The target is a DUF6924 domain-containing protein from Rhodobacterales.

Target sequence: MDDETIKLIRTDYSDDTSWEALTEVATRENAIGFAGEFDLVEDPELDGMEPADLAERFPDDVILLIADDHAFSDQTWPILCYDTESDREFRVPAKDAWGVESNLGTGNMDFEEMLGMTDEDGVFMVPA

Starting minibinder: RRRRLVEVLDPTPRLIEMSNGREVPFVPVIIEVDGREYPALLVELAPGEYRYFVVGGAKRFPLR

Computed backbone of the complex, before any changes:
Amino acid sequence: MDDETIKLIRTDYSDDTSWEALTEVATRENAIGFAGEFDLVEDPELDGMEPADLAERFPDDVILLIADDHAFSDQTWPILCYDTESDREFRVPAKDAWGVESNLGTGNMDFEEMLGMTDEDGVFMVPA
Amino acid sequence: RRRRLVEVLDPTPRLIEMSNGREVPFVPVIIEVDGREYPALLVELAPGEYRYFVVGGAKRFPLR
């Protein structure tokens, strides 16, 4: 088990097909053939749980990716990237989740630098 | 600094489309972070505003 693998946590349990589609897209290869790898977490007890409560549930993780009701309600599947230390967040479309692993997970960027890469809607930008 | 430039793969800038639809100049490079080499793009998000964007994996296989 990779100790540094970022968790992608399901918090909306209304539609299993939507979760399956989101995770399939989140683990697809980017334009140069790299695919993000995440620790996929499902537990029905997490249904509807807020990010701060998830942080208490997963105290060893500084960064959480969260597939919540908002993520499933938008066609881009905007996953929530949550920083448990600062209580700050941004959204990343499922297809672009590889960029969180590649830059935040490697230590190339810290959370502040990731926030500096978001557009005016708080959505993280990656090279397509 | 956190990251170190190891190699410029092609110094001629080209345009790349960011996920928000904007086109920005980039140069492909190899950088080092914490002793590991990664493929990255040196992108110019705005005039004079440069970023190194890693495009490979954190632990499984740096591409070099």
């Amino acid at each position: 088990m990779d100790d540094e693998t970022i968790k992608l946590i399901r918090t909306d349990y209304s539609d299993d097909t939507s979760w399956e589609a989101l995770t399939e897209v989140a683990t697809r290869e980017n334009a140069i053939g790299f695919a993000g790898e995440f620790d996929l977490v499902e537990d029905p007890e997490l249904d509807g749980m807020e990010p701060a409560d998830l942080a208490e549930r997963f105290p060893d993780d500084v960064i959480l990716l969260i597939a919540d009701d908002h993520a499933f309600s938008d066609q881009t599947w905007p996953i929530l990237c949550y920083d448990t230390e600062s209580d700050r967040e941004f959204r990343v479309p499922a297809k672009d989740a590889w960029g969180v692993e590649s830059n935040l997970g490697t230590g190339n960027m810290d959370f502040e630098e990731m926030l500096g890469m978001t557009d005016e809607d708080g959505v993280f930008m990656v090279p397509a | 600094r956190r990251r170190r430039l190891v190699e410029v793969l092609d110094p001629t800038p080209r345009l790349i489309e960011m996920s928000n639809g904007r086109e920005v100049p980039f140069v492909p490079v190899i950088i080092e972070v914490d002793g590991r080499e990664y493929p990255a793009l040196l992108v110019e998000l705005a005039p004079g505003e440069y970023r190194y964007f890693v495009v490979g994996g954190a632990k499984r296989f740096p591409l070099r």

All structures and outcomes described here are computed predictions, and none comes from a binding experiment.

## Variant 1

Three binder loop residues change: Arg1 to Ala, Lys59 to Arg and Arg60 to Glu. Arg1 has no lasting contact, Lys59 rests against target Glu4, and Arg60 grazes target Phe34.

The variant ranks better and becomes the working design. None of the new residues holds a steady contact, though a hydrogen bond to target Ser102 moves from the backbone of binder Gly56 to that of Val54. The contacts do not clearly explain the gain.

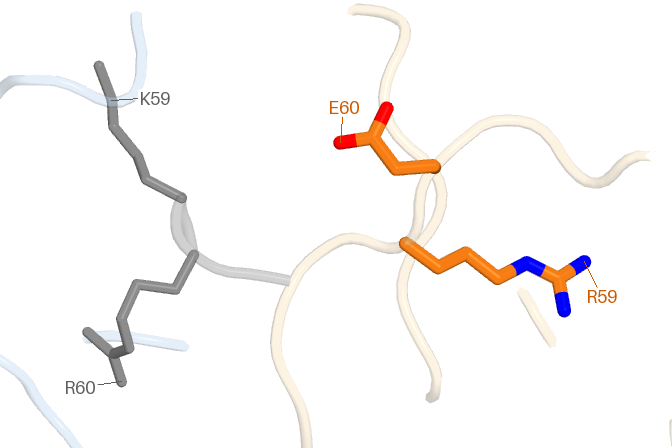
Lys59 to Arg and Arg60 to Glu, with the old binder overlaid on the new pose; old side chains are gray, new ones orange and target residues blue, though none is near enough to appear here. Here and below, any dashes link polar atoms that lie close in one sampled model; the text goes by what most predictions agree on, which may be fewer bonds.

## Variant 2

The substitutions are Asn20 to Leu, Tyr52 to Met and Phe53 to Tyr. Asn20 touches target Met125, and Tyr52's backbone hydrogen-bonds to target Asn108. Phe53 sits among the target's Trp98, Asn103, Met109, Met117, Phe124, Val126 and Pro127.

Predicted affinity falls sharply. Leu20 adds target Asp119 and Met52 keeps the backbone bond, but Tyr53 retains only Met109, Met117 and Pro127. This largely nonpolar pocket may accommodate a hydroxyl poorly.

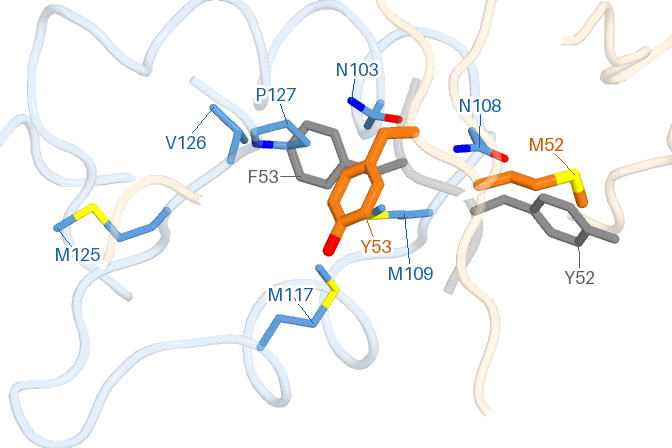
Phe53 to Tyr and Tyr52 to Met, with target Asn108, Met109, Met117 and Pro127.

## Variant 3

Next come Glu17 to Met, Met18 to Phe and Phe53 to Asn. Glu17 pairs backbone to backbone with target Ala128, Met18 lies along target Met125, Val126 and Pro127, and Phe53 occupies the pocket.

This is a much poorer predicted binder, which the model cannot place reliably. Trading a large aromatic ring for a small polar amide is a plausible cause, although the other substitutions may contribute.

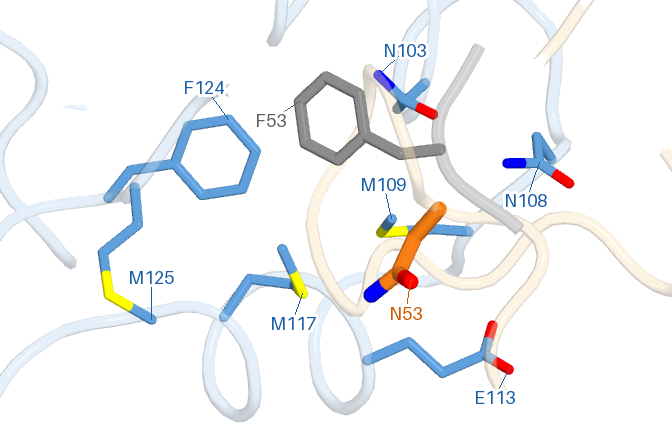
Phe53 to Asn, overlaid on the earlier pose, with target Asn103, Met109, Met117 and Phe124.

## Variant 4

This variant combines Arg2 to Glu, Asn20 to Asp and Gly57 to Arg. Arg2 forms a salt bridge with target Glu113 and hydrogen-bonds to the target backbone at Gly107 and Asn108. Asn20 meets target Met125, and Gly57 skims target Phe34.

Computed binding goes down steeply. Glu2 loses its hold, perhaps repelled by Glu113, while Asp20 stays on Met125. Arg57 gains salt bridges to target Glu4 and Glu101, but binder Phe53 loses target Trp98 and Asn103, suggesting a disturbed central fit.

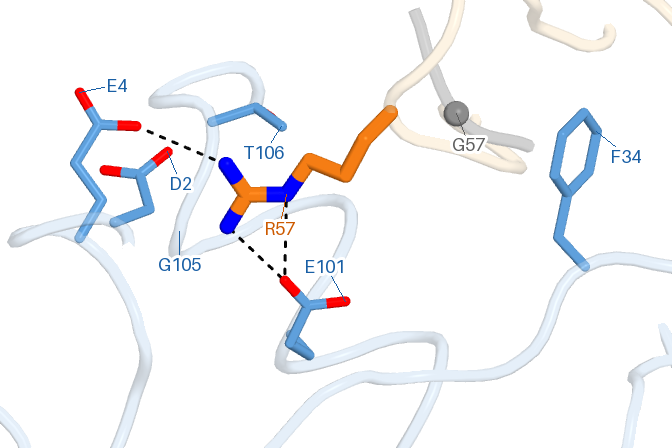
Gly57 to Arg, with target Glu4, Phe34, Glu101 and Thr106.

## Variant 5

Arg2 to Glu and Asn20 to Asp return, now with Met18 to Leu, in the strand that covers target Met125 through Pro127.

The result ranks far worse. Glu2 again has no stable partner, Asp20 keeps Met125, and Leu18 only brushes Val126 and Pro127. Leucine is hydrophobic too, but probably lacks methionine's reach. Its effect cannot be separated from those of the added acids.

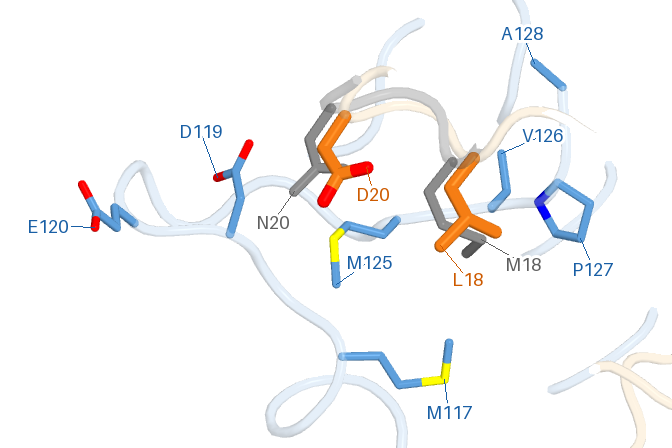
Met18 to Leu and Asn20 to Asp, with target Asp119, Met125, Val126 and Pro127.

## Variant 6

Here the binder carries Arg22 to Met, Tyr52 to Val and Gly57 to Asn. Arg22 and Gly57 lightly touch target Met125 and Phe34 respectively, while Tyr52 bonds to target Asn108 through its backbone.

By the model, it is far less likely to bind. Yet Val52 keeps that bond, and Met22 and Asn57 sit more fully against their partners. The contacts leave this loss unexplained.

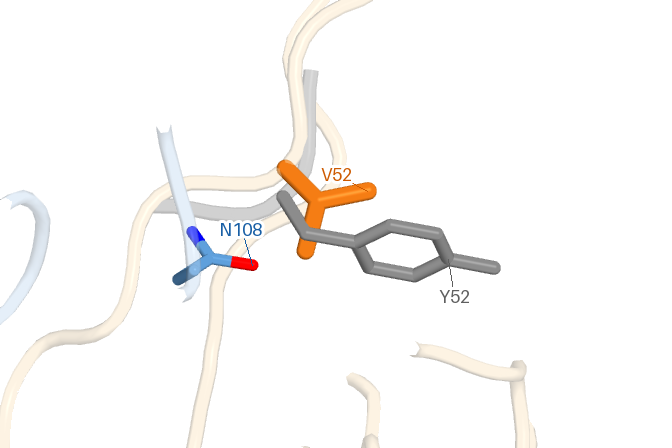
Tyr52 to Val, beside target Asn108.

## Variant 7

Arg2 to Asp comes with Leu41 to Phe and Val54 to Thr. Arg2 pairs with target Glu113, and Leu41 leans on target Pro127. Val54 touches target Ser102 and Asn108, and its backbone bonds to target Ser102 and Asn103.

Predicted affinity falls a long way, and no dependable arrangement emerges. Reversed charge, extra bulk by the proline and a new hydroxyl in the interface could each be responsible.

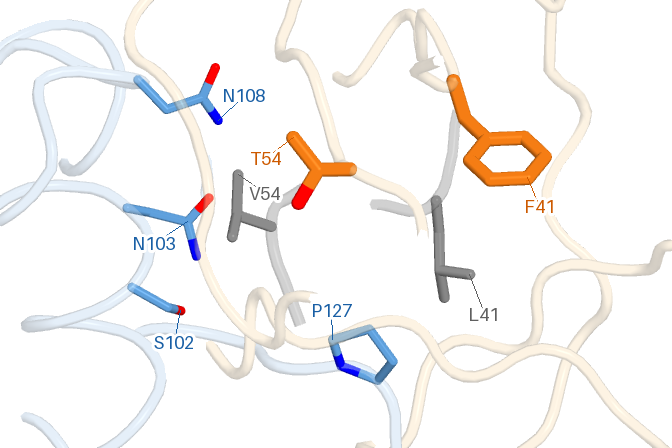
Val54 to Thr and Leu41 to Phe, overlaid on the earlier pose, with target Ser102, Asn103, Asn108 and Pro127.

## Variant 8

The substitutions are Glu17 to Asp, Arg36 to Gln and Gly56 to Leu. Glu17 makes the backbone bond to target Ala128, Arg36 grazes target Met1, and Gly56 just reaches target Ile32, Phe34 and Ser102.

The variant ranks much worse, and its placement is uncertain. Aspartate generally suits strands less well than glutamate, and the loop at 56 may lack room for leucine.

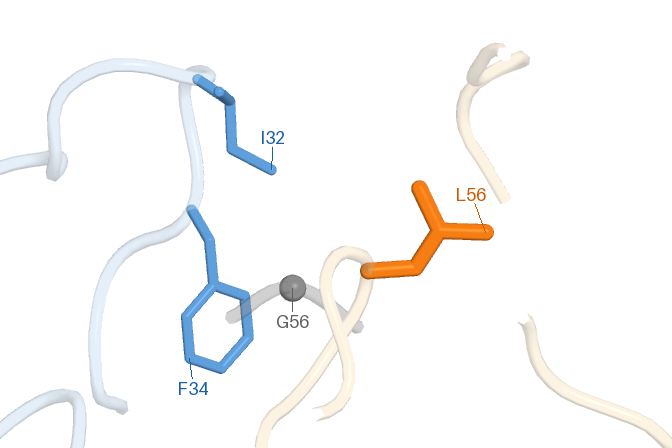
Gly56 to Leu, overlaid on the earlier pose, with target Ile32 and Phe34.

## Variant 9

Now Arg2 to Ser joins Val33 to Gln and Val55 to Ile. Arg2 and Val33 both engage target Gly107 and Asn108. Val55 nestles against target Ile32 and Trp98, with a backbone bond to target Asn30.

Computed binding goes far down, leaving no trustworthy contacts to read. Serine cannot replace a salt bridge, glutamine makes a nonpolar contact polar, and isoleucine may crowd its site; any of these could matter.

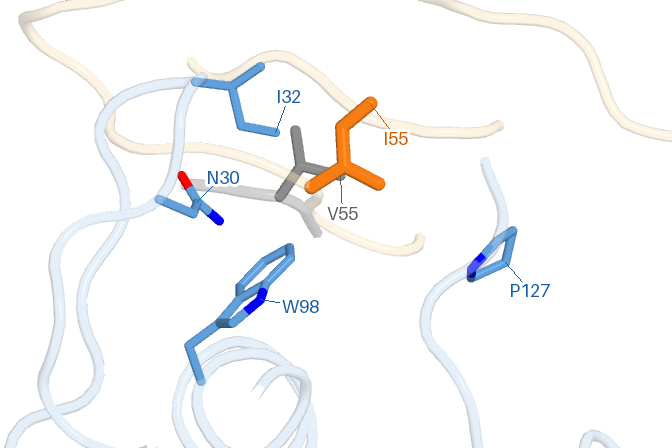
Val55 to Ile, with target Asn30, Ile32, Trp98 and Pro127.

## Variant 10

Met18 to Leu is combined with Gly56 to Arg and Gly57 to Asn. The methionine covers target Met125 through Pro127, and both glycines skim target Phe34.

A much poorer predicted binder results, without a settled position on the target. Leucine may again fall short, and losing both glycines could restrict a loop that needs their backbone freedom.

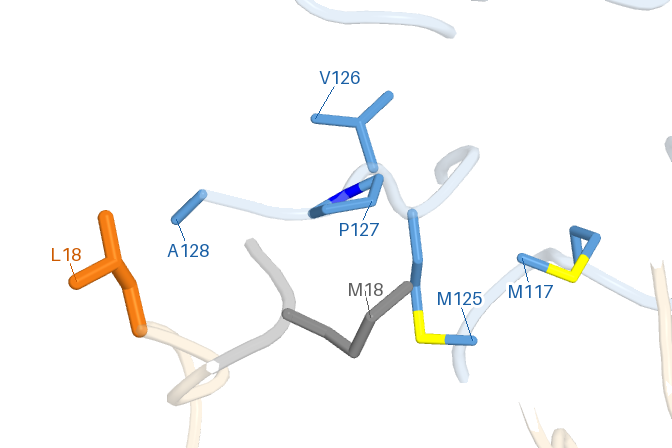
Met18 to Leu, overlaid on the earlier pose, with target Met125, Val126 and Pro127.

## Variant 11

This variant has Ala1 to His, Gly57 to His and Arg59 to Lys. Of the old residues, only Gly57 has even a light steady contact, with target Phe34.

Predicted affinity falls heavily. His1 hydrogen-bonds to target Glu113 and His57 to target Glu101, while Lys59 stays free. However, the binder shifts: its Arg3, Leu45 and Phe53 lose their interactions with target Glu113, Met117 and Trp98 respectively. The new bonds seem to come at the expense of more useful contacts.

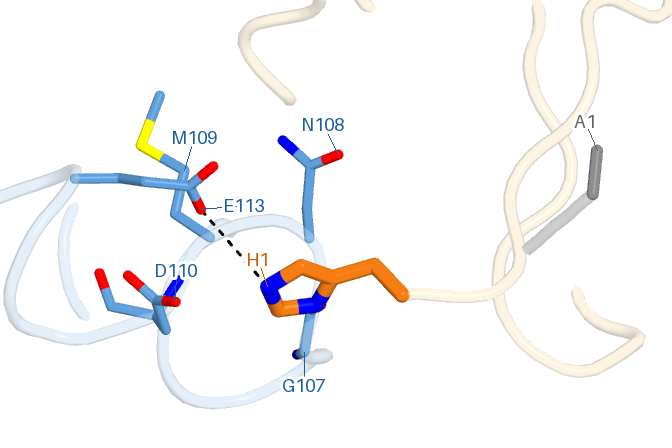
Ala1 to His, with the old binder overlaid on the new pose, near target Met109, Asp110 and Glu113.

## Variant 12

The next set is Glu17 to Asp, Met18 to Ile and Tyr52 to Phe. Glu17 and Met18 run alongside target Met125 through Ala128, and Tyr52's backbone holds target Asn108.

It ranks far worse, and the model finds no convincing complex. Each substitution preserves chemical class, so shape may be the issue, particularly with two shorter side chains on the strand that meets the target's tail.

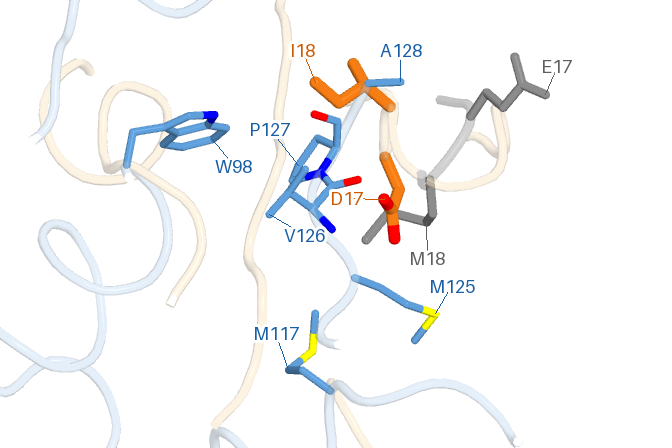
Met18 to Ile and Glu17 to Asp, overlaid on the earlier pose, with target Met125 through Ala128.

## Variant 13

Arg2 to Lys, Arg36 to Lys and Phe53 to Gln alter, respectively, a salt bridge to target Glu113, a faint contact with target Met1 and the ring in the pocket.

The model makes this variant much less likely to bind. Lys2 only grazes target Gly107 and Asp110, and Lys36 has no lasting partner. Gln53 hydrogen-bonds to target Asn103 and the Met125 backbone, but loses target Trp98, Phe124 and Val126. Polar bonds apparently do not replace broad aromatic packing.

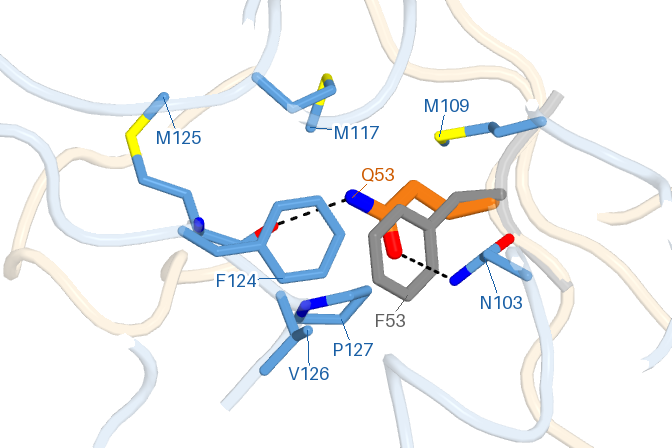
Phe53 to Gln, with target Asn103, Met109, Met117, Met125 and Pro127.

## Variant 14

Asn20 to Asp accompanies Gly56 to Arg and Gly57 to Asn. Asn20 rests on target Met125, with the glycines close to target Phe34.

Computed binding goes down greatly. Asp20 keeps its contact, and target Glu101 gains a salt bridge from Arg56 and a hydrogen bond from Asn57. As in variant 4, binder Phe53 loses target Trp98 and Asn103, so the enlarged loop may be unseating the ring.

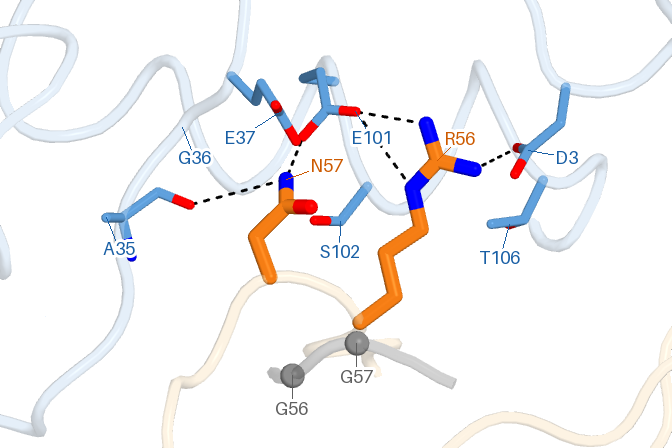
Gly56 to Arg and Gly57 to Asn, with target Glu101, Ser102 and Thr106.

## Variant 15

The substitutions are Ile16 to Val, Ser19 to Asn and Val33 to Leu. Ile16 touches target Pro127, Ser19 hydrogen-bonds to the backbone of target Val126, and Val33 lies against target Gly107 and Asn108.

Predicted affinity rises, and all three enter the working design. Val16 keeps Pro127 and Leu33 keeps Asn108. Asn19 preserves the Val126 bonds and adds hydrogen bonds to the target's Asp96 and Phe124 backbone. Its longer amide side chain is the likeliest source of the gain, though it is not tested alone.

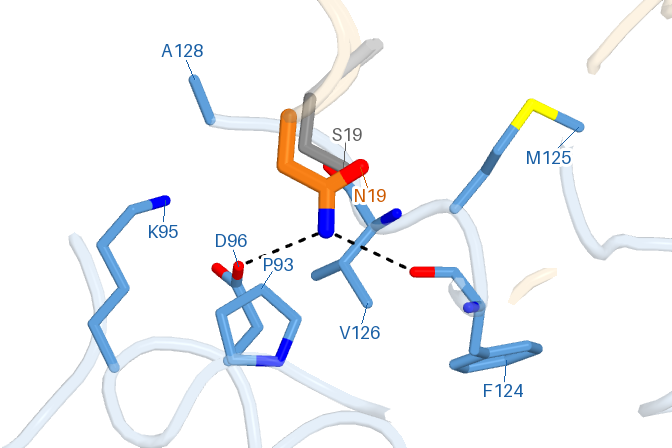
Ser19 to Asn, with target Asp96, Phe124, Met125 and Val126.

## Variant 16

The new working design receives Arg22 to Phe, Tyr52 to Leu and Phe53 to Tyr. Arg22 brushes target Met125, Tyr52 bonds to target Asn108, and Phe53 fills the pocket.

This ranks much worse. Phe22 finds no steady contact, and Leu52 retains the backbone bond. Tyr53 bonds to the backbone of target Met125 but gives up target Trp98, Asn103 and Phe124, again suggesting that the hydroxyl spoils the fit.

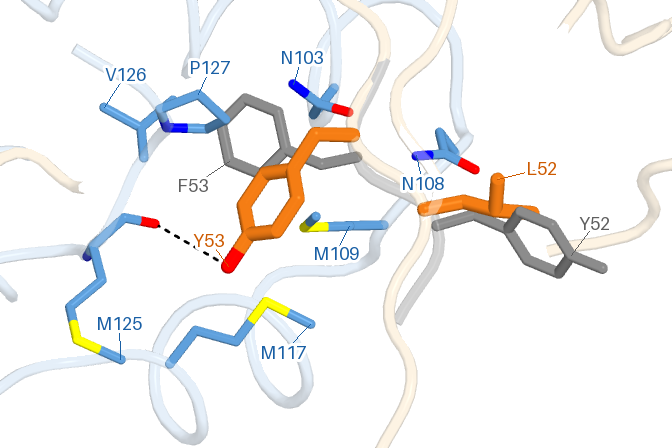
Phe53 to Tyr and Tyr52 to Leu, with target Asn103, Asn108, Met117 and Met125.

## Variant 17

Asn19 to Ser is joined by Asn20 to Asp and Gly56 to Arg. Asn19 bonds to target Asp96, Phe124 and Val126, Asn20 touches target Met125, and Gly56 lies near target Ser102.

It is a far poorer predicted binder. Ser19 holds only Val126, Asp20 stays on Met125, and Arg56 forms salt bridges with target Asp3 and Glu101. The binder shifts and sheds the same contacts as in variant 11, which probably outweighs the new charge pairs.

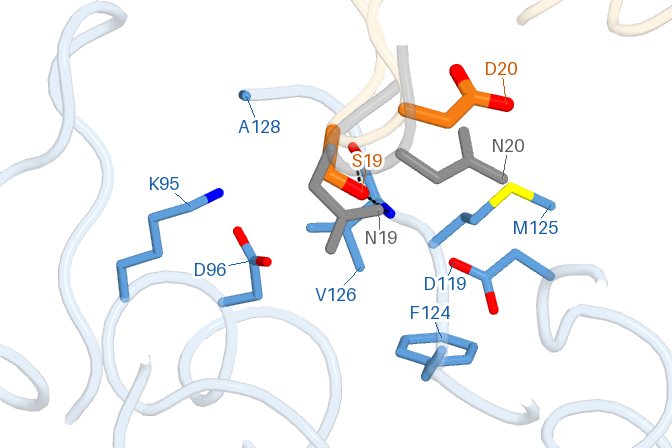
Asn19 to Ser and Asn20 to Asp, with target Asp96, Asp119, Phe124, Met125 and Val126.

## Variant 18

This variant carries Arg3 to Ser, Glu17 to Lys and Arg51 to Glu. Arg3 forms a salt bridge with target Glu113 and bonds to the target's Asn108 backbone. Glu17 pairs with target Ala128, and Arg51 lies on target Met117.

Computed binding goes down sharply, with no reliable complex. Removing two arginines that face an acidic target is a plausible cause, though Lys17 may also play a part.

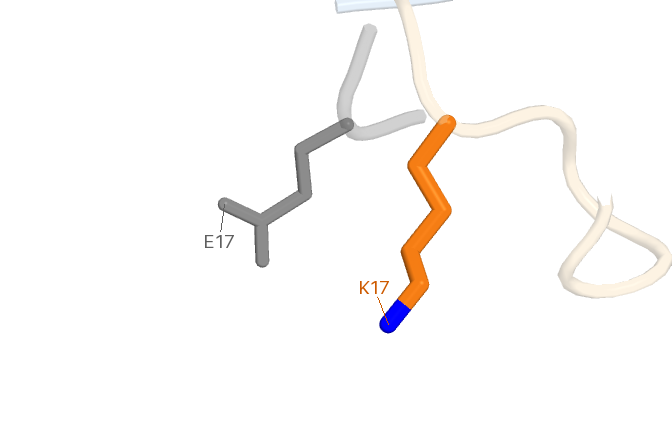
Glu17 to Lys, with no target residue near enough to be drawn.

## What the predictions favor

The best design overall is variant 15, which carries Arg1 to Ala, Ile16 to Val, Ser19 to Asn, Val33 to Leu, Lys59 to Arg and Arg60 to Glu.

Final sequence: ARRRLVEVLDPTPRLVEMNNGREVPFVPVIIELDGREYPALLVELAPGEYRYFVVGGAREFPLR

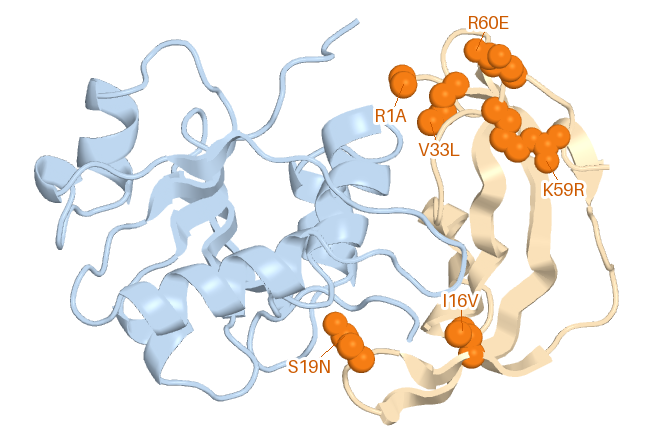
The final complex, with the target pale blue, the binder pale orange and side chains that differ from the start as orange spheres.

Because substitutions always come in threes, preferences at single positions are inferences. The predictions favor phenylalanine at binder position 53, in the target's largely nonpolar pocket, flanked by backbone hydrogen bonds from residues 52, 54 and 55. Along the target's tail, they favor the binder's Glu17 backbone pairing, a long, flexible Met18 and a hydrogen-bonding amide at 19, with nonpolar residues at 16 and 41 against target Pro127. They also favor arginines at binder positions 2 and 3, near target Glu113, although only Arg3 keeps that salt bridge in the final complex.

The predictions argue against polar groups at 53, branched side chains at 18, acids at 2 or 20, and replacing the binder's Gly56 or Gly57. Larger residues in that loop often gain a bond to target Glu101, but each time they do, Phe53 loses part of its pocket and predicted affinity falls.